# An antibody Fv against a Rhizobium BON domain protein

Target, a BON domain-containing protein from Rhizobium (possibly a single domain of it): MVHEPPITSGGLPEHTHIQKTKDALLETKVAGTLAATPDVHSLDIAVAAQSGVVHLSGSAPDQRQIDKAREVAQSVEGVERVVSRLAVGRMGQH

Starting antibody Fv: VH: EVKLVESGGGLVKLGGSLKLSCAASGFTFSDHLMSWVRQTPEKRLELVAAINYDGSKKYYPDTVKGLFTISRDNAKNTLYLQMSRLKSEDTALYYCTRSQNSNFDDLEFDYWGQGTSVTVSS VL: DIVLTQSTSSLSASLGDRVTITCRASQDIRGFLSWYQQRPDGTVKLLIYYKSFLESGVPSRFSGSGSGTDYSLTITNLEQEDIATYFCQQTYDRRAFTFGGGTKLEIK

A model of the two together, with the target as the first chain:
């Protein structure tokens, strides 16, 4: 799906916009897959993509869900690698 | 404040054994991947062992695989490194390190102890 | 395995200067590069992860950049506390996680 990009620098505007479109599609696909996964509470998870690298940030209730979120994100077609900065959000649990 | 305090270093003979400990405080120990990183006399840094948050997965480079064993006791907030058949190449300052993450996906070390010195002599 | 080369082992600069420390990988590491500061007292801190993300609590005068095989750490407005040795680390090849040889920064 190719957008008609503006001319911005050096005659490569199509490459830049094509990559941004691919990143946005991958972000949406990963976010959607996480939201559709019953064992993952994805409301506190932010997804960003850059050239096949998916960044997860935010929080999850426990380690099991962090592990599951990583696994699910990695399974999505087009994801080369997951970079996770997810933290457990159990606040004050012992 | 995050604190990592290593102990158990010292002088040891070639072929000997030594067990290092790292007492952790100031964070939820069981949420984090923990590691041992050593600095040689030539000042080179080398990851020598890592263990995920619950201890179910461990990593060793080939240089120490079968010789070093990393373990953790989450009830005591303590990380261990058992070293066996020590060689002169194992002489180093051994750092206890923490990763922000709980597993091996991102092996960056956001907190380091002050290190415990191991010297292997003939 | 992936070799990281910090071609400058030592450099000197004046307070207030801007310095750039480089790290070159033997193959494309796709931005999986981190930077560490080791102060003379042995204290080690993570500065930058994934080529350019600043670790929490690190002053904004530190920044990272690069792609492919070539990466840089830039320090602006040098302060006395920036006297340290700086190490890069690759995390692309999860079988090795190798470090660079370090660059010692002195202020003169």
């Amino acid at each position: 799906m190719v957008h008609e990009p503006p001319i911005t620098s050096g005659g490569l505007p199509e490459h830049t916009h094509i990559q941004k479109t691919k990143d946005a599609l991958l972000e949406t696909k990963v976010a959607g897959t996480l939201a559709a996964t019953p064992d993952v509470h994805s409301l506190d998870i932010a997804v960003a993509a850059q050239s096949g690298v998916v960044h997860l940030s935010g929080s999850a209730p426990d380690q099991r869900q962090i592990d599951k979120a990583r696994e699910v994100a990695q399974s999505v077609e087009g994801v080369e690698r997951v970079v996770s900065r997810l933290a457990v959000g159990r606040m004050g649990q012992h | 404040e995050v604190k990592l305090v290593e102990s158990g270093g010292g002088l040891v003979k070639l072929g000997g054994s030594l067990k290092l400990s790292c007492a952790a405080s100031g964070f939820t120990f069981s949420d984090h991947l923990m590691s041992w990183v050593r600095q040689t006399p030539e000042k080179r840094l080398e990851l020598v062992a890592a263990i995920n948050y619950d201890g179910s997965k461990k990593y060793y480079p080939d240089t120490v695989k079968g010789l070093f064993t990393i373990s953790r006791d989450n009830a005591k907030n303590t990380l261990y490194l058992q070293m066996s058949r020590l060689k002169s190449e194992d002489t180093a300052l051994y750092y206890c390190t923490r990763s922000q993450n709980s597993n091996f996906d991102d092996l960056e070390f956001d907190y380091w102890g002050q290190g415990t010195s191991v010297t292997v002599s003939s | 395995d992936i070799v990281l080369t910090q071609s400058t082992s030592s450099l000197s600069a004046s307070l207030g200067d801007r310095v750039t420390i480089t790290c070159r990988a033997s193959q494309d590491i796709r931005g999986f590069l981190s930077w560490y500061q080791q102060r003379p007292d042995g204290t080690v801190k993570l500065l930058i992860y994934y080529k350019s993300f600043l670790e929490s609590g690190v002053p904004s005068r530190f920044s990272g950049s690069g792609s492919g095989t070539d990466y840089s750490l830039t320090i602006t407005n040098l302060e006395q506390e920036d006297i340290a040795t700086y190490f890069c680390q690759q995390t692309y090849d999860r079988r090795a996680f190798t470090f660079g040889g370090g660059t010692k920064l002195e202020i003169k």

The site spans a helix carrying Gln63, Asp67 and Arg70, strands carrying Val53, His55 and Arg81 through Ser84, and loops carrying Ser51, Glu80 and Arg85. Initially the heavy chain meets the helix, Ser84 and Arg85, while the light chain covers most of the strand surface.

All structures and binding outcomes here are computed, and none is measured. Antibody residues are marked heavy or light and numbered sequentially along each chain; unmarked residues belong to the target. Each step mutates the running best and is compared with it.

## Heavy CDR1 and the light-chain loops

Step 1 is heavy D31G + light R94W, and predicted affinity decreases sharply. The backbone hydrogen bond from heavy Asp31 to Gln63 fades to a glancing touch with glycine. Light Arg94 lies against Arg81 despite their like charges, whereas tryptophan finds no lasting partner. Either loss could be responsible, and the starting design remains the running best.

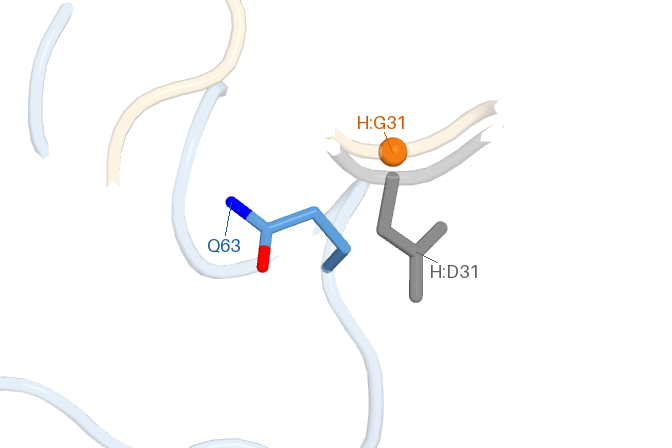
Heavy D31G near Gln63, with the old binder laid onto the new pose; in close-ups the old side chain is gray, the new one orange and target residues blue. Only one of the repeated predictions is pictured each time, with dashes for its possible hydrogen bonds; the discussion ignores those that don't recur across predictions.

Step 2, light R95T, outperforms in silico and becomes the running best. Neither side chain at this CDR3 position holds a target contact, so the effect is probably indirect; shedding positive charge may suit an arginine-rich site. Elsewhere, heavy Asp31 forms a salt bridge with Arg64, and heavy Tyr53 rests against that same arginine. Arg85 loses a salt bridge to light Glu55 but meets light Phe53.

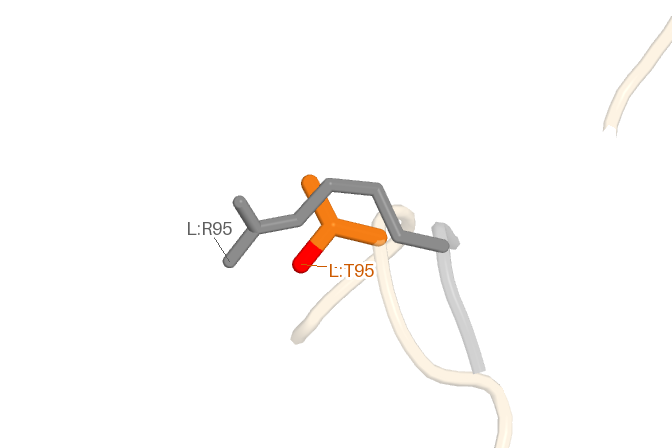
Light R95T, with no target residue close enough to draw.

In step 3, heavy T28Y + light Y50L leaves predicted affinity essentially unchanged. Heavy Tyr28 reaches Arg90, where threonine has no steady contact. In light CDR2, the Tyr50 ring covers Val53 and His55, but leucine only grazes His55. The pose shifts, taking heavy Asp31 toward Val88 and heavy Tyr53 toward Gln63 and Asp67. Gains and losses may cancel, and neither mutation is kept.

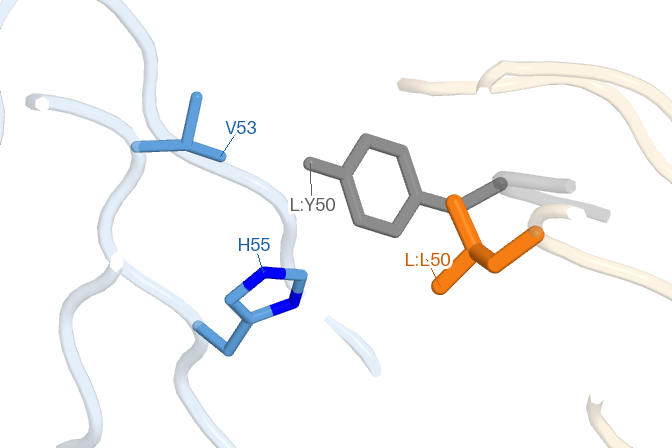
Light Y50L with Val53 and His55.

Step 4 combines heavy D31H + light Y50D, and the modelled interface deteriorates. Heavy His31 sits against Val88 in a shifted pose, giving up aspartate's contact with Gln63 and salt bridge to Arg64. Light Asp50 pairs with Arg85 but leaves Val53 and His55. The new ion pair apparently cannot repay the combined losses, so the pair is dropped.

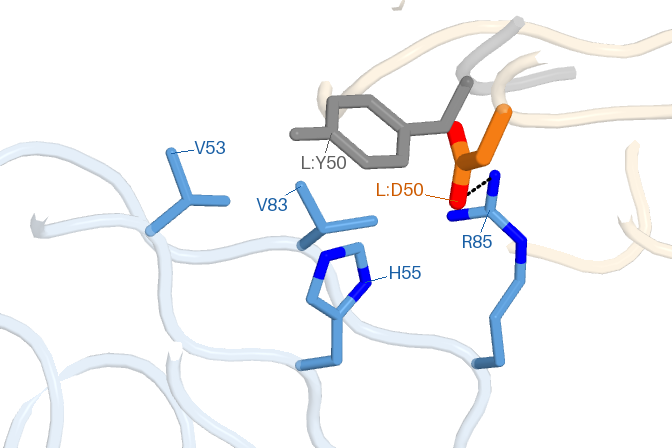
Light Y50D with Val53, His55, Val83 and Arg85.

## Heavy CDR3 and the light chain beside it

Heavy N101D + N103G, step 5, is predicted to be tolerated, with no real gain. The original asparagines only brush the helix. As the pose shifts, heavy Asp101 settles against Gln63 with a backbone hydrogen bond, but its charge comes close to the negative Asp67, which may offset the benefit. Heavy Gly103 just skims Arg70. The running best stays.

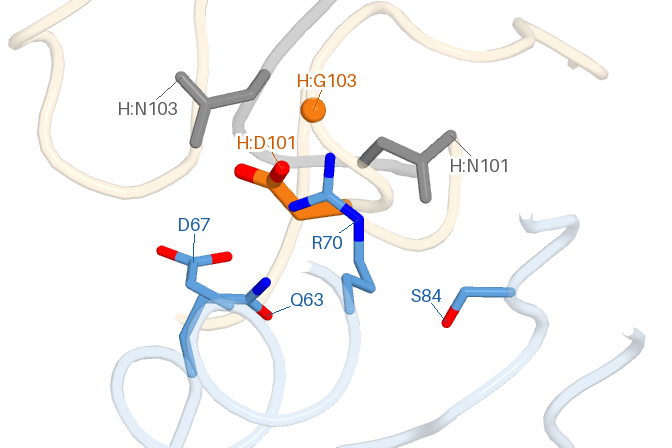
Heavy N101D + N103G with Gln63, Asp67, Arg70 and Ser84.

With heavy E108N + light T91S in step 6, predicted affinity increases, and both mutations are carried forward. Heavy position 108 has no stable target contact before or after, and light position 91 keeps its backbone hydrogen bond to Arg81. The pose moves: heavy Asp31 and heavy Tyr53 leave Arg64, the former for Val88, the latter to lie against Gln63 and hydrogen-bond to Asp67. A similar move brings no gain in step 3, so these contacts do not fully explain the result.

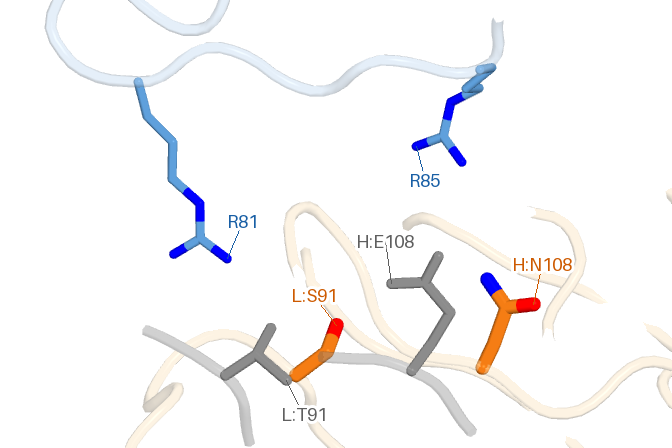
Light T91S + heavy E108N with Arg81 and Arg85.

Step 7 makes light S91Y alone, and the predicted effect is strongly negative. The backbone bond to Arg81 survives, and the only contact lost is between heavy Asp31 and Val88. A plausible inference is that this position has little room, and a large ring disturbs the surrounding loops. Serine stays.

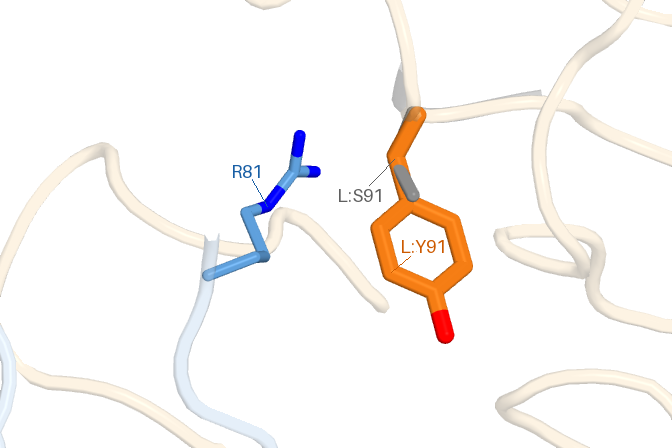
Light S91Y near Arg81, with the old binder laid onto the new pose.

Light F53Q, in step 8, is predicted to be neutral and is not adopted. The CDR2 phenylalanine leans on Arg85, while glutamine makes no persistent contact. Aromatic rings often pair well with arginine, but this contact seems dispensable, perhaps because other binder residues also engage Arg85.

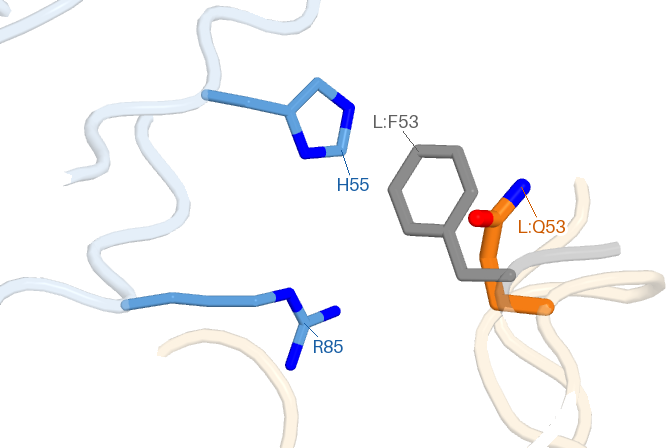
Light F53Q with His55 and Arg85.

Step 9, heavy T28S + light S91V, underperforms in silico and is set aside. Heavy Ser28 loses only threonine's faint touch on Arg90. Light Val91 preserves the backbone bond to Arg81, but heavy Asp106 loses its salt bridge to Arg85. This fits a preference for a small polar residue at light position 91, although the two mutations are not separated.

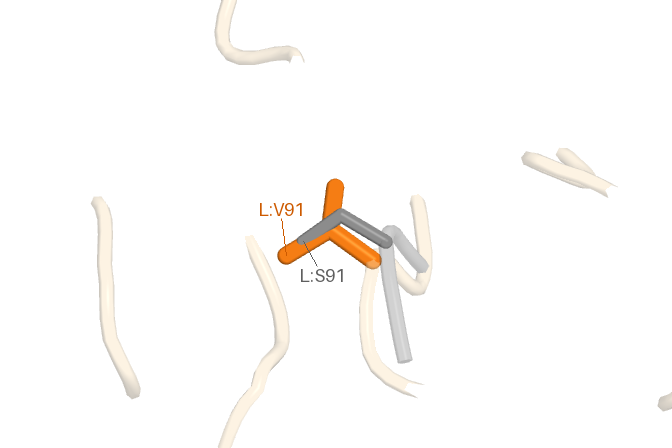
Light S91V, with the old binder laid onto the new pose and no target residue close enough to draw.

## Facing the helix

Step 10 introduces heavy Y53N, which is predicted to be damaging. The CDR2 tyrosine both rests on Gln63 and hydrogen-bonds to Asp67; asparagine does neither, presumably because it is too short. Heavy Ser102 also loses its hydrogen bond to Gln63, and heavy Asp31 leaves Val88. The ring appears to steady its neighbours, and it is retained.

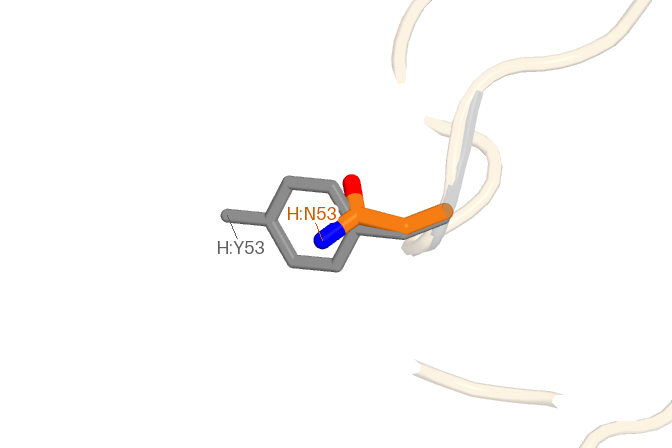
Heavy Y53N, with the old binder laid onto the new pose and no target residue close enough to draw.

For heavy S102T + light Y49F, step 11, the predicted effect is negative. Heavy Thr102 still touches Gln63 but lacks serine's hydrogen bond. Light Phe49, in the framework, lies against Arg85 just as tyrosine does. The lost bond is the more visible explanation, though the missing tyrosine hydroxyl could also matter. Neither mutation is carried forward.

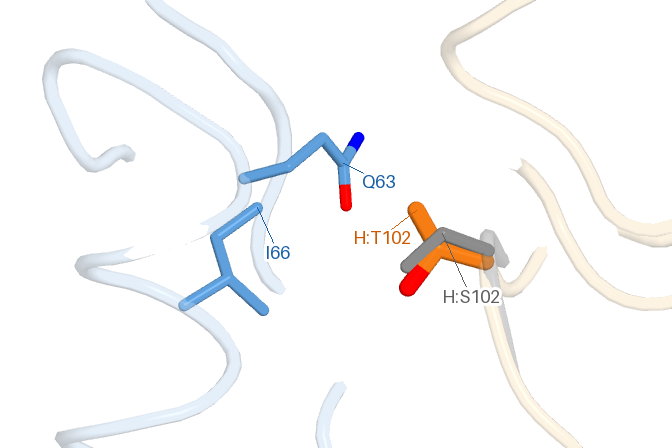
Heavy S102T with Gln63 and Ile66.

Step 12 is heavy N101L + N103Q, and the modelled interface improves, giving a new running best. Heavy Asn101, by now hydrogen-bonded to the Ser84 backbone, gives way to a leucine that nestles against Arg85. Heavy Gln103 keeps asparagine's contact with Arg70 and adds a hydrogen bond to Asp67, probably through its extra length. Heavy Asp106 also packs against Arg85. Arginine's hydrocarbon stem can accommodate leucine, and a neutral amide suits a spot between opposite charges, but the credit cannot be divided.

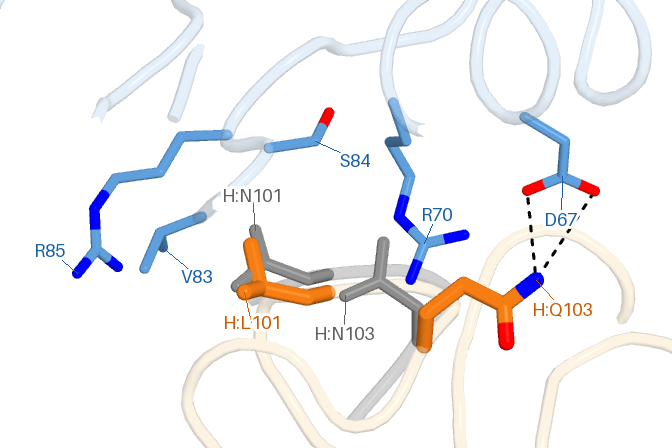
Heavy N101L + N103Q with Asp67, Arg70, Val83, Ser84 and Arg85.

## Heavy CDR3 among the charged residues

Heavy D106W, step 13, is predicted to be severely damaging. Aspartate lies against Arg85 and forms a salt bridge with it. The tryptophan variant yields no reliable pose, so its contacts cannot be read. Lost charge pairing and added bulk are both likely causes, and aspartate stays.

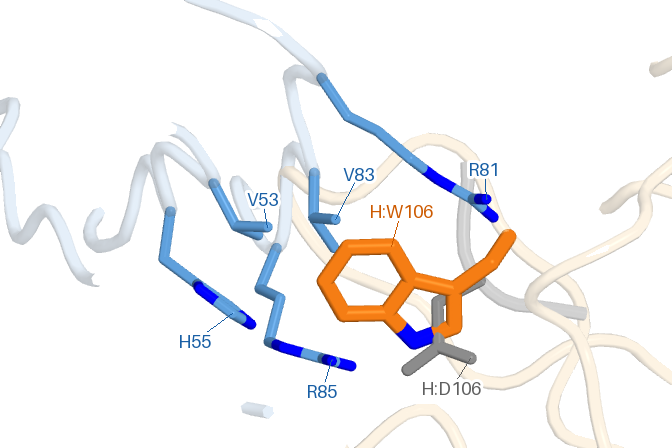
Heavy D106W laid onto the earlier design's pose, with Val53, His55, Arg81, Val83 and Arg85.

In step 14, heavy Q103R + light Y50P, predicted affinity decreases steeply. The running best has heavy Gln103 spanning Asp67 and Arg70, and light Tyr50 against His55; the variant cannot be placed with confidence. Arginine might be repelled by Arg70, and proline might distort light CDR2, but both ideas are conjecture. The pair is discarded.

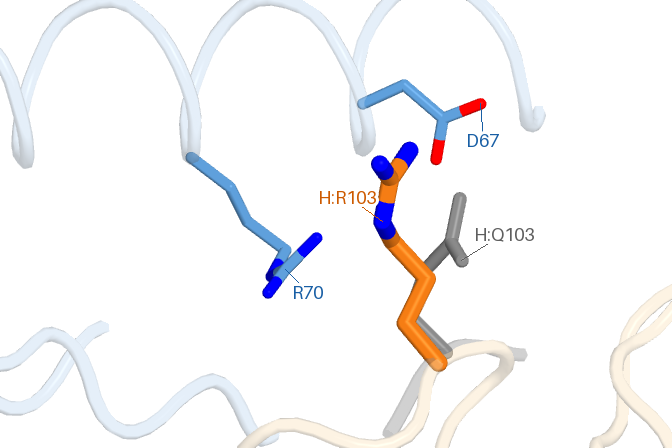
Heavy Q103R with Asp67 and Arg70.

Step 15, heavy D31T + Q103E, underperforms in silico, leaving the running best in place. Heavy Asp31 now contacts Val88 and forms a salt bridge with Arg90, whereas threonine merely brushes Gln63. Heavy Glu103 still lies along Arg70, but it replaces the hydrogen bond to Asp67 with a close approach of like charges. Both changes plausibly worsen the electrostatic match.

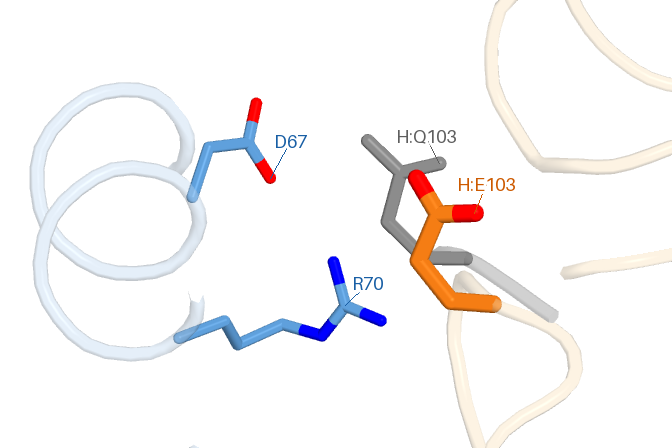
Heavy Q103E with Asp67 and Arg70.

Step 16 makes heavy D105T + light S91N, and the modelled interface deteriorates badly. Heavy Asp105 forms a salt bridge with Arg70, fits against Val82 and Val83, makes a backbone hydrogen bond to Arg81 and bonds to the Ser84 backbone. Threonine keeps only slight contact with Arg70 and Arg81. Light Asn91 retains the backbone bond to Arg81.

The pose shifts, and new contacts, including a salt bridge from heavy Asp106 to Arg81, come as heavy Tyr53 leaves the helix and heavy Asp31 loses Arg90. The missing aspartate is the likeliest cause, but light position 91 is itself sensitive. Neither mutation is kept.

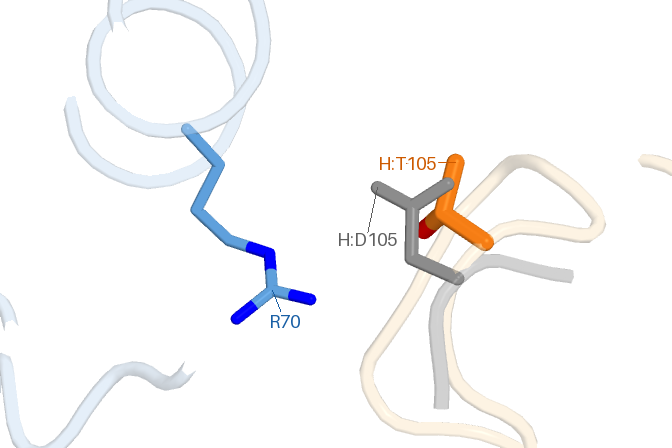
Heavy D105T near Arg70, with the old binder laid onto the new pose.

## The whole interface

The best design overall comes from step 12 and carries heavy N101L + N103Q + E108N and light T91S + R95T. It far outperforms the starting design in silico, and its interface is modelled with confidence.

Final design: VH: EVKLVESGGGLVKLGGSLKLSCAASGFTFSDHLMSWVRQTPEKRLELVAAINYDGSKKYYPDTVKGLFTISRDNAKNTLYLQMSRLKSEDTALYYCTRSQLSQFDDLNFDYWGQGTSVTVSS VL: DIVLTQSTSSLSASLGDRVTITCRASQDIRGFLSWYQQRPDGTVKLLIYYKSFLESGVPSRFSGSGSGTDYSLTITNLEQEDIATYFCQQSYDRTAFTFGGGTKLEIK

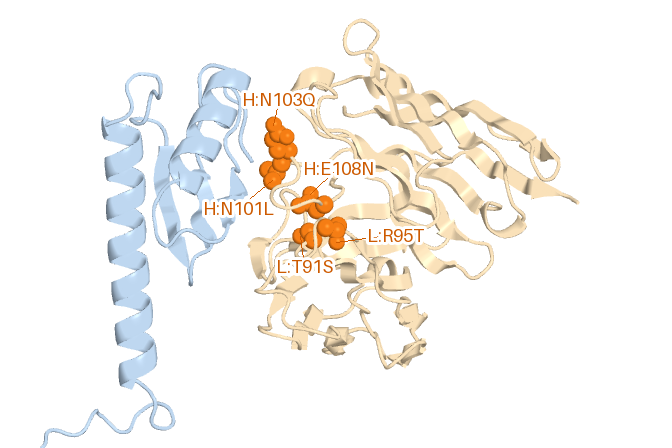
The final complex, with the target pale blue, the binder pale orange and side chains that differ from the start shown as orange spheres.

The predictions favor acidic side chains facing this target's arginines: heavy Asp105 at Arg70, heavy Asp106 at Arg85 and heavy Asp31 at Arg90. Only heavy Asp106 is tested alone. Near Gln63 and Asp67 they favor neutral hydrogen-bond donors with suitable reach, namely heavy Tyr53, Ser102 and Gln103. Heavy Leu101 and light Tyr49 supply packing against Arg85.

On the strands, the favored design keeps light Tyr50 at His55 and light Arg94 along Arg81. Light Phe32 covers Val53, Arg81 and Val83, and light Arg30 pairs with Glu80, though neither is varied. Light position 91 bonds through its backbone and appears best kept small and polar, while threonine is preferred over arginine at light position 95.

The predictions argue against bulk at light position 91 or heavy position 106, and against shortening heavy Tyr53. Less certainly, because the evidence comes from paired mutations, they also discourage removing heavy Asp31 or Asp105, placing either charge at heavy position 103, and putting aspartate or proline at light position 50.